Side-chain substitutions in a nanobody against a GNAT family N-acetyltransferase

The target is a GNAT family N-acetyltransferase with this sequence: MPEPLIRPARPDDEDALARLDRETWSPLHEVRPAPPGPDEPFFRPTCGPDAHLVAEHDGRAVGYVRLLRPTALESHAHVLQICGLAVAAEARGKGAGRALVRAAVAEARRRGARRITLRVLGPNTVARTLYASEGFAVEGVLPGEFHVGGRYVDDVLMGRSLL

The starting nanobody, numbered sequentially rather than by an antibody scheme, is: EVQLVESGGGLVQPGGSLRLSCAASGFLLSESFLYWVRQAPGKGLEWVSEIIGGSGETKYPQSVRGRFTISRDNAKNTLYLQMNSLRPEDTAVYYCAKVEYILLSPHYLSEKEVRGQGTLVTVSS

Predicted starting complex, target first:
């Protein structure tokens, strides 16, 4: 599969991204106990289309990344956080996740951020390997922070300087 | 206690203007994500503006861009919505709101919305 086109999300992506989010939900890397419901909105006031980049293949959304300010504090305005990354099963292992992460880093630079950060569950070795390959380093580990799938799992904090 | 109280709604003719106010207490606007939403009769909630309280950065959907302006006065802890060139389809109950992130994780965003009681805007010829 050729490398997907990465573009900003648009309001009319709502249904496709909601479907993608439901279809990619997994108890191995998600902290909520069930997939989003079919009537649950994907875009919200504080995380609308302009917080998202979409990976597109043949006119179809195959992935997204969500990038947000972690707080509204001015003292925190220099940090952006990846708060969602999803890739459709048919697009996995073919560069879509890497392309989305690279685009999120580029967007954070464009916005003038000094750091880009994320959190990832300890057992999610695929995502951790992807982030490490894109220059994110572990900055901390919160032991047993989440109880998912009948196990207590670590929350791994990763970051990358954009300076 | 966190409270938001809207005011300034009323009846206005098409093409007219109104300024809504939202008095906030129990928290600082300068540390919050803030927005206005509206609910037209028989319809769901529609986002109409957002402001980041610290930086003052604003966002608008296409349906109101160029006509509505969100602003805040951090010293008075008050949020405003200036609505110009009003149309009958702008008729709705308008709510101001703040959002708190409960959890911001790699694949899950949990948030709590605190919303006021609303103020009715009627645009009628």
């Amino acid at each position: 599969m050729p490398e997907p086109l990465i573009r900003p999300a648009r309001p009319d992506d709502e249904d496709a991204l909601a479907r993608l989010d439901r279809e990619t939900w997994s108890p191995l890397h998600e902290v909520r106990p069930a997939p989003p419901g079919p009537d649950e909105p994907f875009f919200r006031p504080t995380c609308g289309p302009d917080a998202h980049l979409v990976a597109e293949h043949d006119g179809r959304a195959v992935g997204y990344v969500r990038l947000l300010r972690p707080t509204a504090l001015e003292s925190h305005a220099h940090v952006l956080q990846i708060c969602g990354l999803a890739v459709a099963a048919e697009a996995r292992g073919k560069g879509a996740g890497r392309a989305l992460v690279r685009a999120a880093v580029a967007e954070a630079r464009r916005r003038g951020a000094r750091r880009i950060t994320l959190r990832v569950l300890g057992p999610n070795t695929v995502a951790r390997t992807l982030y490490a390959s894109e220059g994110f380093a572990v900055e901390g580990v919160l032991p047993g922070e989440f109880h998912v799938g009948g196990r207590y799992v670590d929350d791994v904090l990763m970051g990358r300087s954009l300076l | 206690e966190v409270q938001l109280v809207e005011s300034g709604g009323g009846l206005v003719q098409p093409g007219g203007s109104l300024r809504l106010s939202c008095a906030a207490s129990g928290f600082l606007l300068s540390e919050s994500f803030l927005y206005w939403v509206r609910q037209a009769p028989g319809k769901g909630l529609e986002w109409v503006s957002e402001i980041i309280g610290g930086s003052g950065e604003t966002k608008y959907p296409q349906s109101v861009r160029g006509r509505f302006t969100i602003s805040r006065d951090n010293a008075k802890n008050t949020l405003y919505l200036q609505m110009n060139s009003l149309r009958p389809e702008d008729t709705a109950v308008y709510y101001c709101a703040k959002v708190e992130y409960i959890l911001l994780s790699p694949h899950y965003l949990s948030e709590k919305e605190v919303r006021g009681q609303g103020t009715l805007v009627t645009v009628s010829s």

All structures and binding outcomes here are computed predictions, and none comes from an experiment.

Round 1 makes the substitution Glu31Asp in the binder's CDR1, where the glutamate rests against target Leu73. The variant is predicted to bind about as well as the starting design. The shorter aspartate still reaches Leu73, and although binder His107 loses its contact with target Leu85, there is no evident net cost. The starting design remains the parent sequence, the best so far and the base for the next substitution.

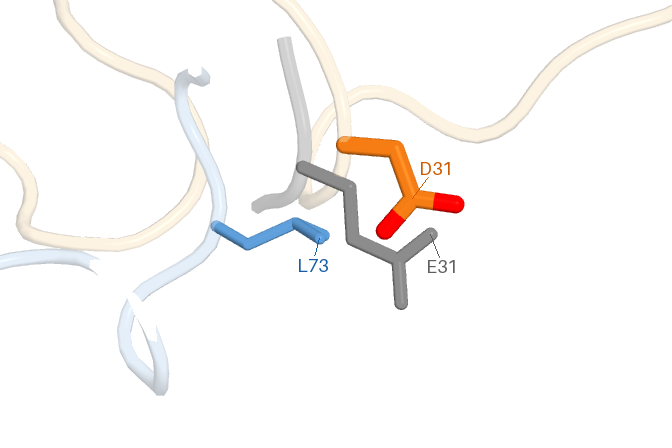
Glu31Asp beside target Leu73, with the old side chain in gray, the new one in orange and the target in blue. The close-ups each come from a single predicted structure, whose polar contacts are dashed; some don't hold up in repeat predictions, and the text doesn't count them.

Round 2 tests Leu103Tyr in CDR3, where the leucine lies against target Phe146. This substitution is expected to enhance affinity. The tyrosine keeps that contact, adds packing against target Arg119 and forms a hydrogen bond to target Asp155. An aromatic ring tipped with a hydroxyl probably suits this mixed nonpolar and charged patch better than leucine does. Tyr103 enters the parent sequence.

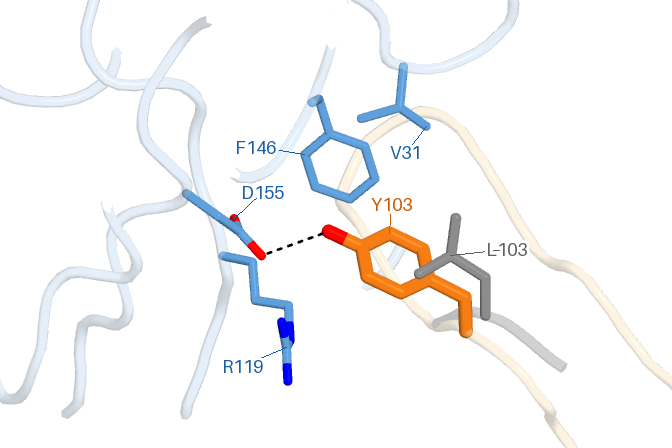
Leu103Tyr with target Val31, Arg119, Phe146 and Asp155.

Round 3 repeats Glu31Asp on the new parent sequence, in which the glutamate still touches target Leu73. Predicted affinity is again essentially unchanged. Aspartate makes the same contact, which suggests that the length of this acidic side chain matters little. The binder keeps Glu31.

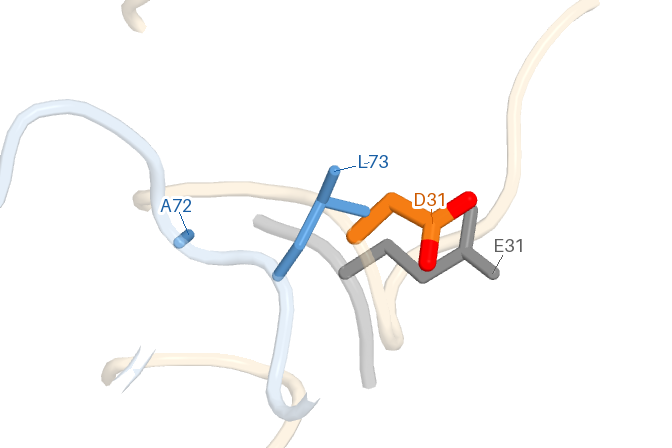
Glu31Asp with target Ala72 and Leu73.

In round 4, Gly54Asp adds a side chain to a CDR2 glycine that only grazes target Glu74. The variant is predicted to bind more weakly. The new carboxylate sits near that of Glu74, so repulsion between negative charges is the likely cause. Gly54 stays.

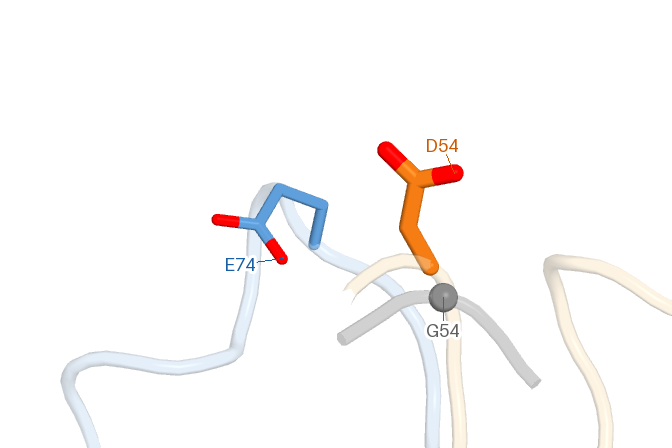
Gly54Asp next to target Glu74.

Round 5 introduces Ser105Met in CDR3, where the serine makes light contact with target Val31, Gln81, Cys83 and Gly84. The change is expected to reduce affinity. Methionine settles against target Arg119 and Phe146, while binder Tyr103 loses its packing on both. Binder His107 finds new partners, but binder Lys59 no longer packs against target Asp50. The longer side chain seems to compete with its own neighbor for one surface, and the serine is retained.

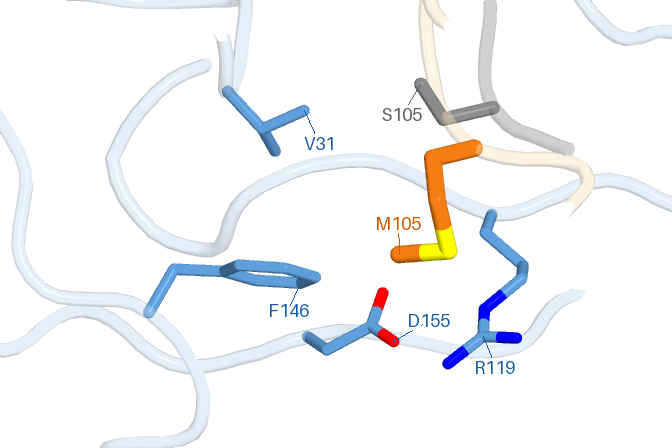
Ser105Met among target Val31, Arg119, Phe146 and Asp155.

Round 6 examines Tyr103Val, replacing the ring that lies against target Arg119 and Phe146 and hydrogen-bonds to Asp155. The variant is predicted to bind about as tightly as the parent sequence. Valine instead meets target Gln81 and Cys83, and its backbone hydrogen-bonds to Arg119. Contacts also shift at binder Glu50, Tyr101 and Leu104, so a rearranged loop may make up for the missing ring. With no gain, Tyr103 remains.

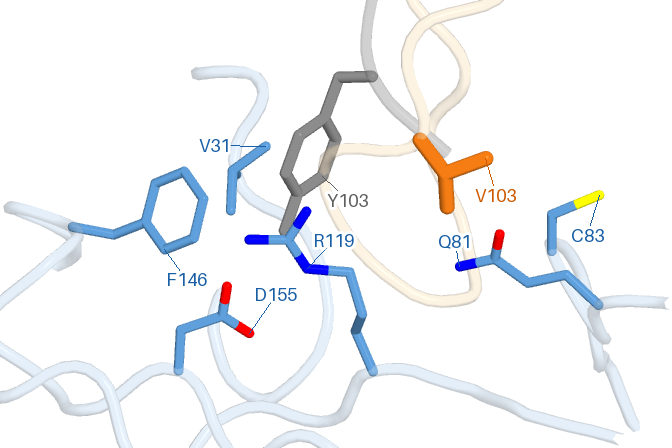
Tyr103Val with target Gln81, Cys83, Arg119, Phe146 and Asp155.

Round 7 makes Ser32Ile at a CDR1 serine that just brushes target Ala72. This variant is predicted to bind far worse, and it cannot be placed on the target with confidence, so there are no new contacts to explain the result. One possibility is that a bulky, branched side chain disturbs the shape of CDR1. Ser32 is kept, a reminder that a residue with little contact is not necessarily free to change.

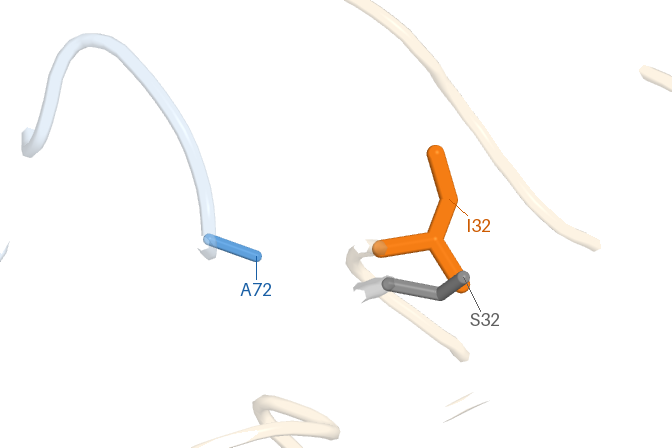
Ser32Ile near target Ala72.

In round 8, Leu109Ile alters a CDR3 leucine in glancing contact with target Arg44, Cys47, Arg66 and Leu68. Affinity is expected to stay about the same. Isoleucine fits more closely against Arg44, Cys47 and Arg66, but the closer fit brings no evident benefit. The position apparently accepts either isomer, and the parent sequence keeps leucine.

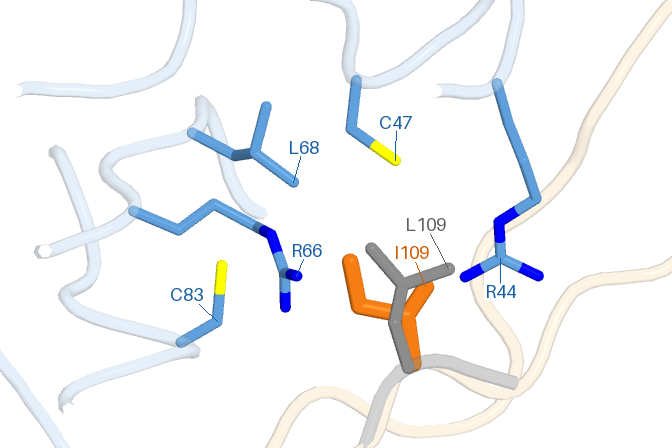
Leu109Ile with target Arg44, Cys47, Arg66 and Leu68.

Round 9 tries Phe33Trp in CDR1, where the phenyl ring lies along a target loop at Arg69, Thr71 and Ala72. The tryptophan variant is predicted to bind more weakly. It keeps those contacts and adds target Thr46, while binder Tyr103 gains packing against target Asp155, so the contacts do not explain the loss. The larger ring may simply fit with some strain. Phe33 stays.

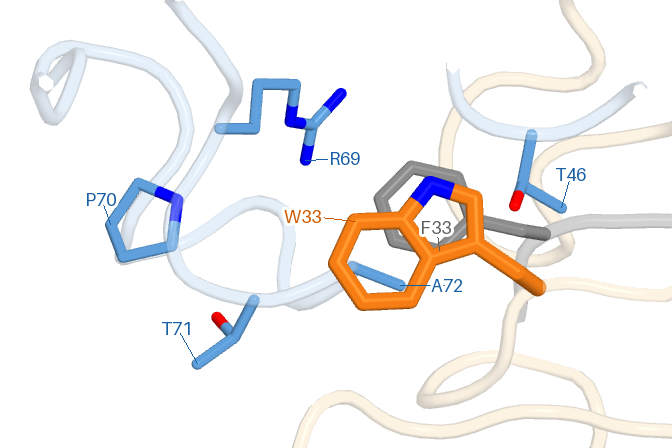
Phe33Trp with target Thr46, Arg69, Thr71 and Ala72.

Round 10 tests Tyr101Met in CDR3. The tyrosine hydrogen-bonds to both the backbone and the side chain of target Thr46 and leans on target Leu68. The substitution is expected to reduce affinity. Methionine only skims Thr46 and the target stretch from Leu68 to Pro70, although binder Leu109 now packs against Leu68. Losing the polar tip that bonded to Thr46 is the probable cost, and the tyrosine is retained.

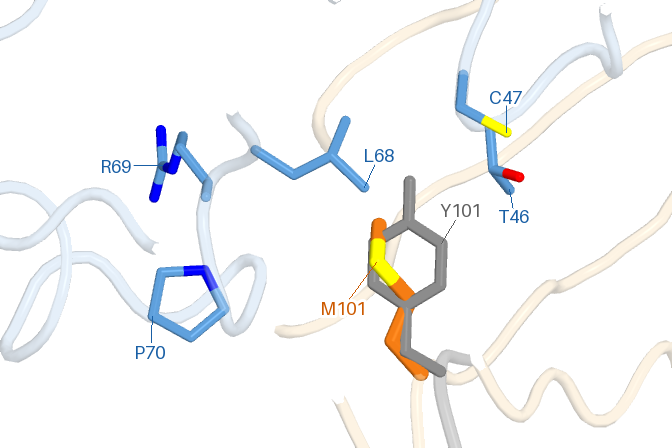
Tyr101Met with target Thr46, Leu68, Arg69 and Pro70.

In round 11, Tyr108Asp replaces a CDR3 ring that rests on target Val31 and Arg32. Little change in affinity is predicted. Aspartate still touches both residues and hydrogen-bonds to their backbone, and nearby binder residues gain contacts, but its charge lies close to target Glu30. The new bonds and the repulsion may roughly cancel. Tyr108 remains in the parent sequence.

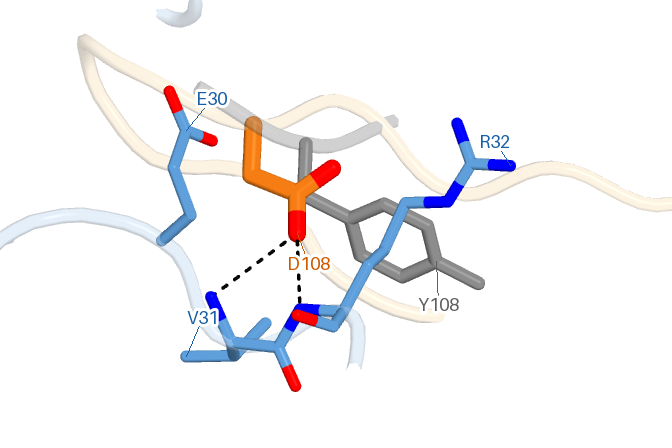
Tyr108Asp beside target Glu30, Val31 and Arg32.

Round 12 introduces Ile52Arg in CDR2, where the isoleucine sits against target Arg69. The variant is predicted to bind far more weakly, and modelling yields no reliable arrangement of the complex. Any explanation is therefore tentative, but a long, positive side chain could both crowd this spot and repel Arg69. Ile52 is kept.

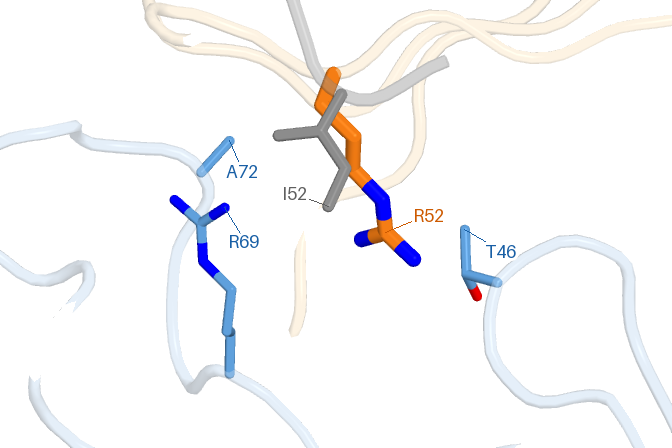
Ile52Arg with target Thr46, Arg69 and Ala72.

Round 13 makes Phe33Val, exchanging the ring that covers target Arg69, Thr71 and Ala72. This is expected to reduce affinity sharply, and no trustworthy binding geometry emerges. Valine is probably too short to span the target loop. Since tryptophan also fares worse, the position seems to call for something close to phenylalanine in size and shape, and Phe33 stays.

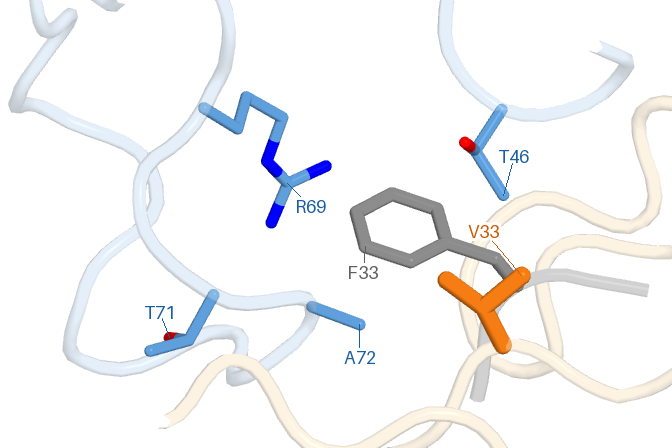
Phe33Val with target Thr46, Arg69, Thr71 and Ala72.

Round 14 examines Ser55Ile in CDR2, where the serine's backbone hydrogen-bonds to target Glu74. The variant is predicted to bind more tightly. Isoleucine trades that bond for packing against target Arg69 and Ala77. Around it, binder Gly54 gains a backbone hydrogen bond with target Ala72, and binder Glu57 forms a salt bridge with Arg69. The nonpolar side chain plausibly seats CDR2 better, outweighing the loss of binder Ile52's contact with Arg69 and of binder Tyr101's bond to the target Thr46 backbone. Ile55 is carried forward with Tyr103.

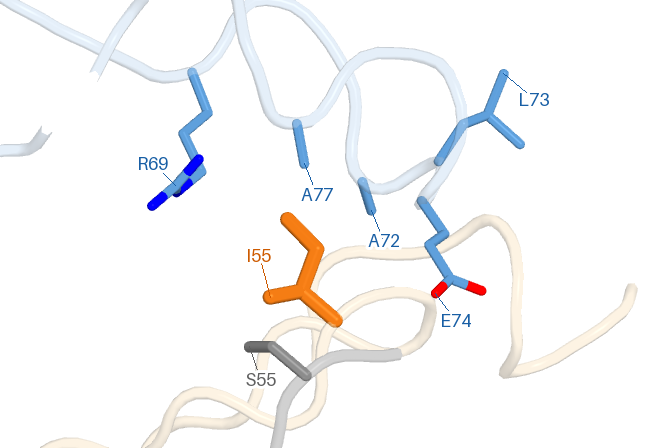
Ser55Ile with target Arg69, Ala72, Glu74 and Ala77.

In round 15, Ser105Lys changes a serine that now lies against target Arg119. The lysine variant is predicted to bind worse. It still touches Arg119 but brings a positive charge beside it, and binder Leu104 loses its packing on target Gln81. Gains at binder Glu50, Ile52 and Tyr101 evidently do not compensate. Taken with the methionine result, this suggests that long side chains fit poorly here, with repulsion as an added penalty for lysine. Ser105 remains.

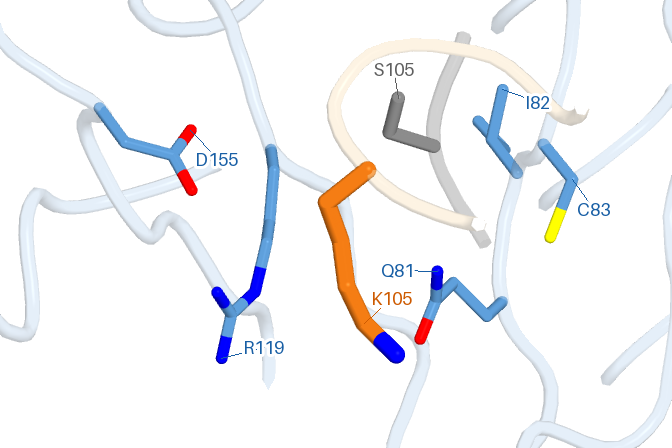
Ser105Lys with target Gln81, Cys83, Arg119 and Asp155.

Round 16 tries Tyr101Arg. In the current parent sequence, the tyrosine rests on target Leu68 without its earlier hydrogen bonds. The substitution is expected to enhance affinity. Arginine keeps the Leu68 contact and hydrogen-bonds to the backbone of target Thr46 and Arg69, as well as to the Thr46 side chain. Binder Glu50 and His107 also gain bonds to the target backbone. A long side chain ending in hydrogen-bond donors appears to suit this site, consistent with the poor showing of methionine. Arg101 joins the parent sequence.

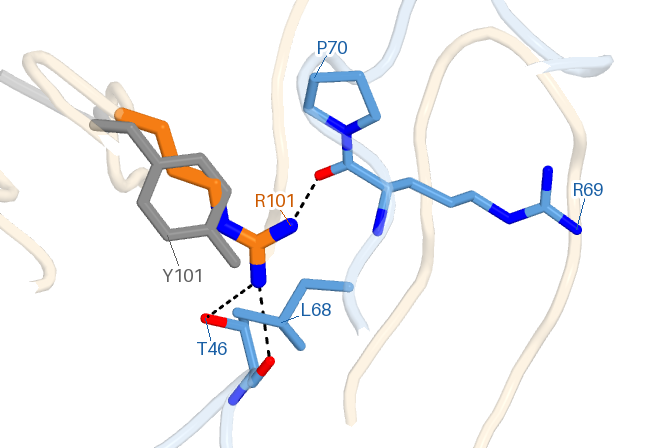
Tyr101Arg with target Thr46, Leu68, Arg69 and Pro70.

Round 17 tests Tyr103Pro, where the tyrosine contacts target Arg119, Phe146 and Asp155 and hydrogen-bonds to the aspartate. The variant is predicted to bind about equally well. Proline moves onto target Pro70 and Gln81, while binder Leu104 loses its hold on target Gln81 and Cys83. As with valine, a compact residue seems to find an alternative seat of similar worth. Tyr103 is retained.

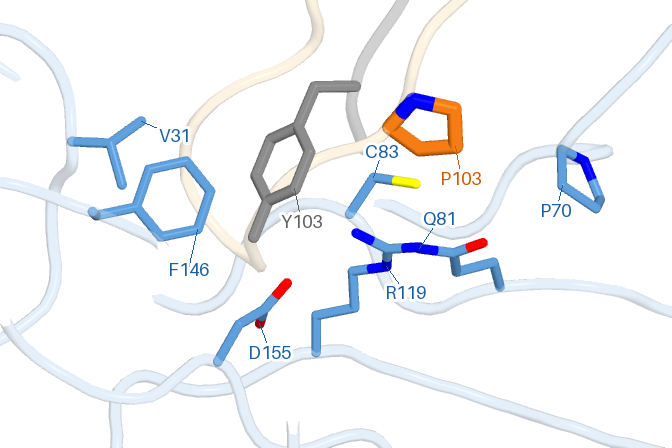
Tyr103Pro with target Pro70, Gln81, Arg119, Phe146 and Asp155.

Round 18 makes Pro106Gln in CDR3, where the proline has backbone contacts with target Gly84 and Leu85 and lies against target Arg119. This variant is predicted to bind better. Glutamine packs against target Gly84, Val120 and Tyr131 and hydrogen-bonds to that tyrosine, which sits in a helix. Binder His107 shifts from target His29 and Leu85 to the strand carrying Arg119, Val120 and Leu121. The gain may come from the reach of the amide, from releasing proline's constraint on the loop, or from both. Gln106 is adopted.

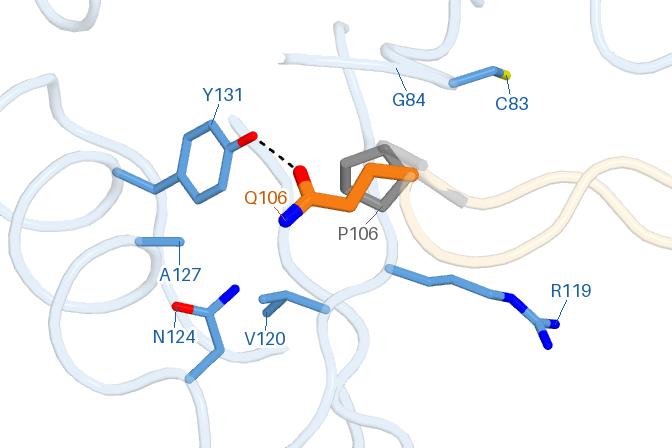
Pro106Gln with target Gly84, Arg119, Val120 and Tyr131.

The best design overall is Ser55Ile/Tyr101Arg/Leu103Tyr/Pro106Gln, which has a confidently modelled interface and is predicted to bind far more tightly than the starting nanobody. Its sequence is: EVQLVESGGGLVQPGGSLRLSCAASGFLLSESFLYWVRQAPGKGLEWVSEIIGGIGETKYPQSVRGRFTISRDNAKNTLYLQMNSLRPEDTAVYYCAKVERIYLSQHYLSEKEVRGQGTLVTVSS

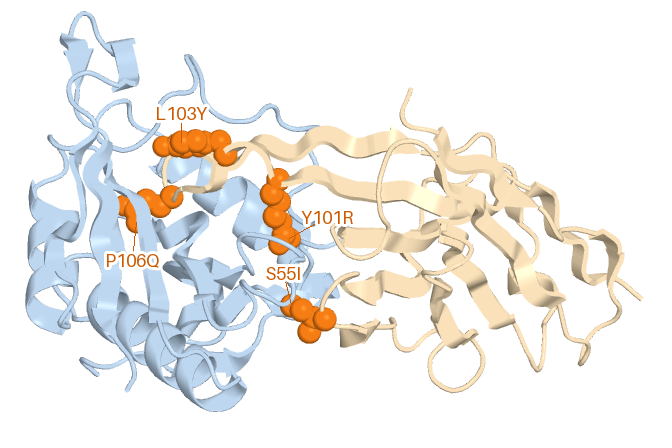
The whole final complex, with the target in pale blue, the binder in pale orange and the side chains that differ from the start as orange spheres.

Along the target loop from Arg69 to Ala77, the predictions favor well-sized nonpolar side chains on the binder: phenylalanine at 33 and isoleucine at 52 and 55, with Glu57 pairing with target Arg69. In CDR3, they favor side chains that both pack and hydrogen-bond, with arginine at 101 reaching the backbone of target Thr46 and Arg69, and glutamine at 106 reaching target Tyr131. At 103, tyrosine facing target Arg119, Phe146 and Asp155 is preferred to leucine, although valine and proline do about as well as tyrosine through other contacts. Binder positions 31, 108 and 109 tolerate the replacements tried.

The predictions argue against placing like charges together, as with an acid at binder position 54 near target Glu74, or a base at 105 near target Arg119 and probably at 52 near target Arg69. They also favor keeping binder positions 32 and 105 small, and neither enlarging nor removing the ring at 33.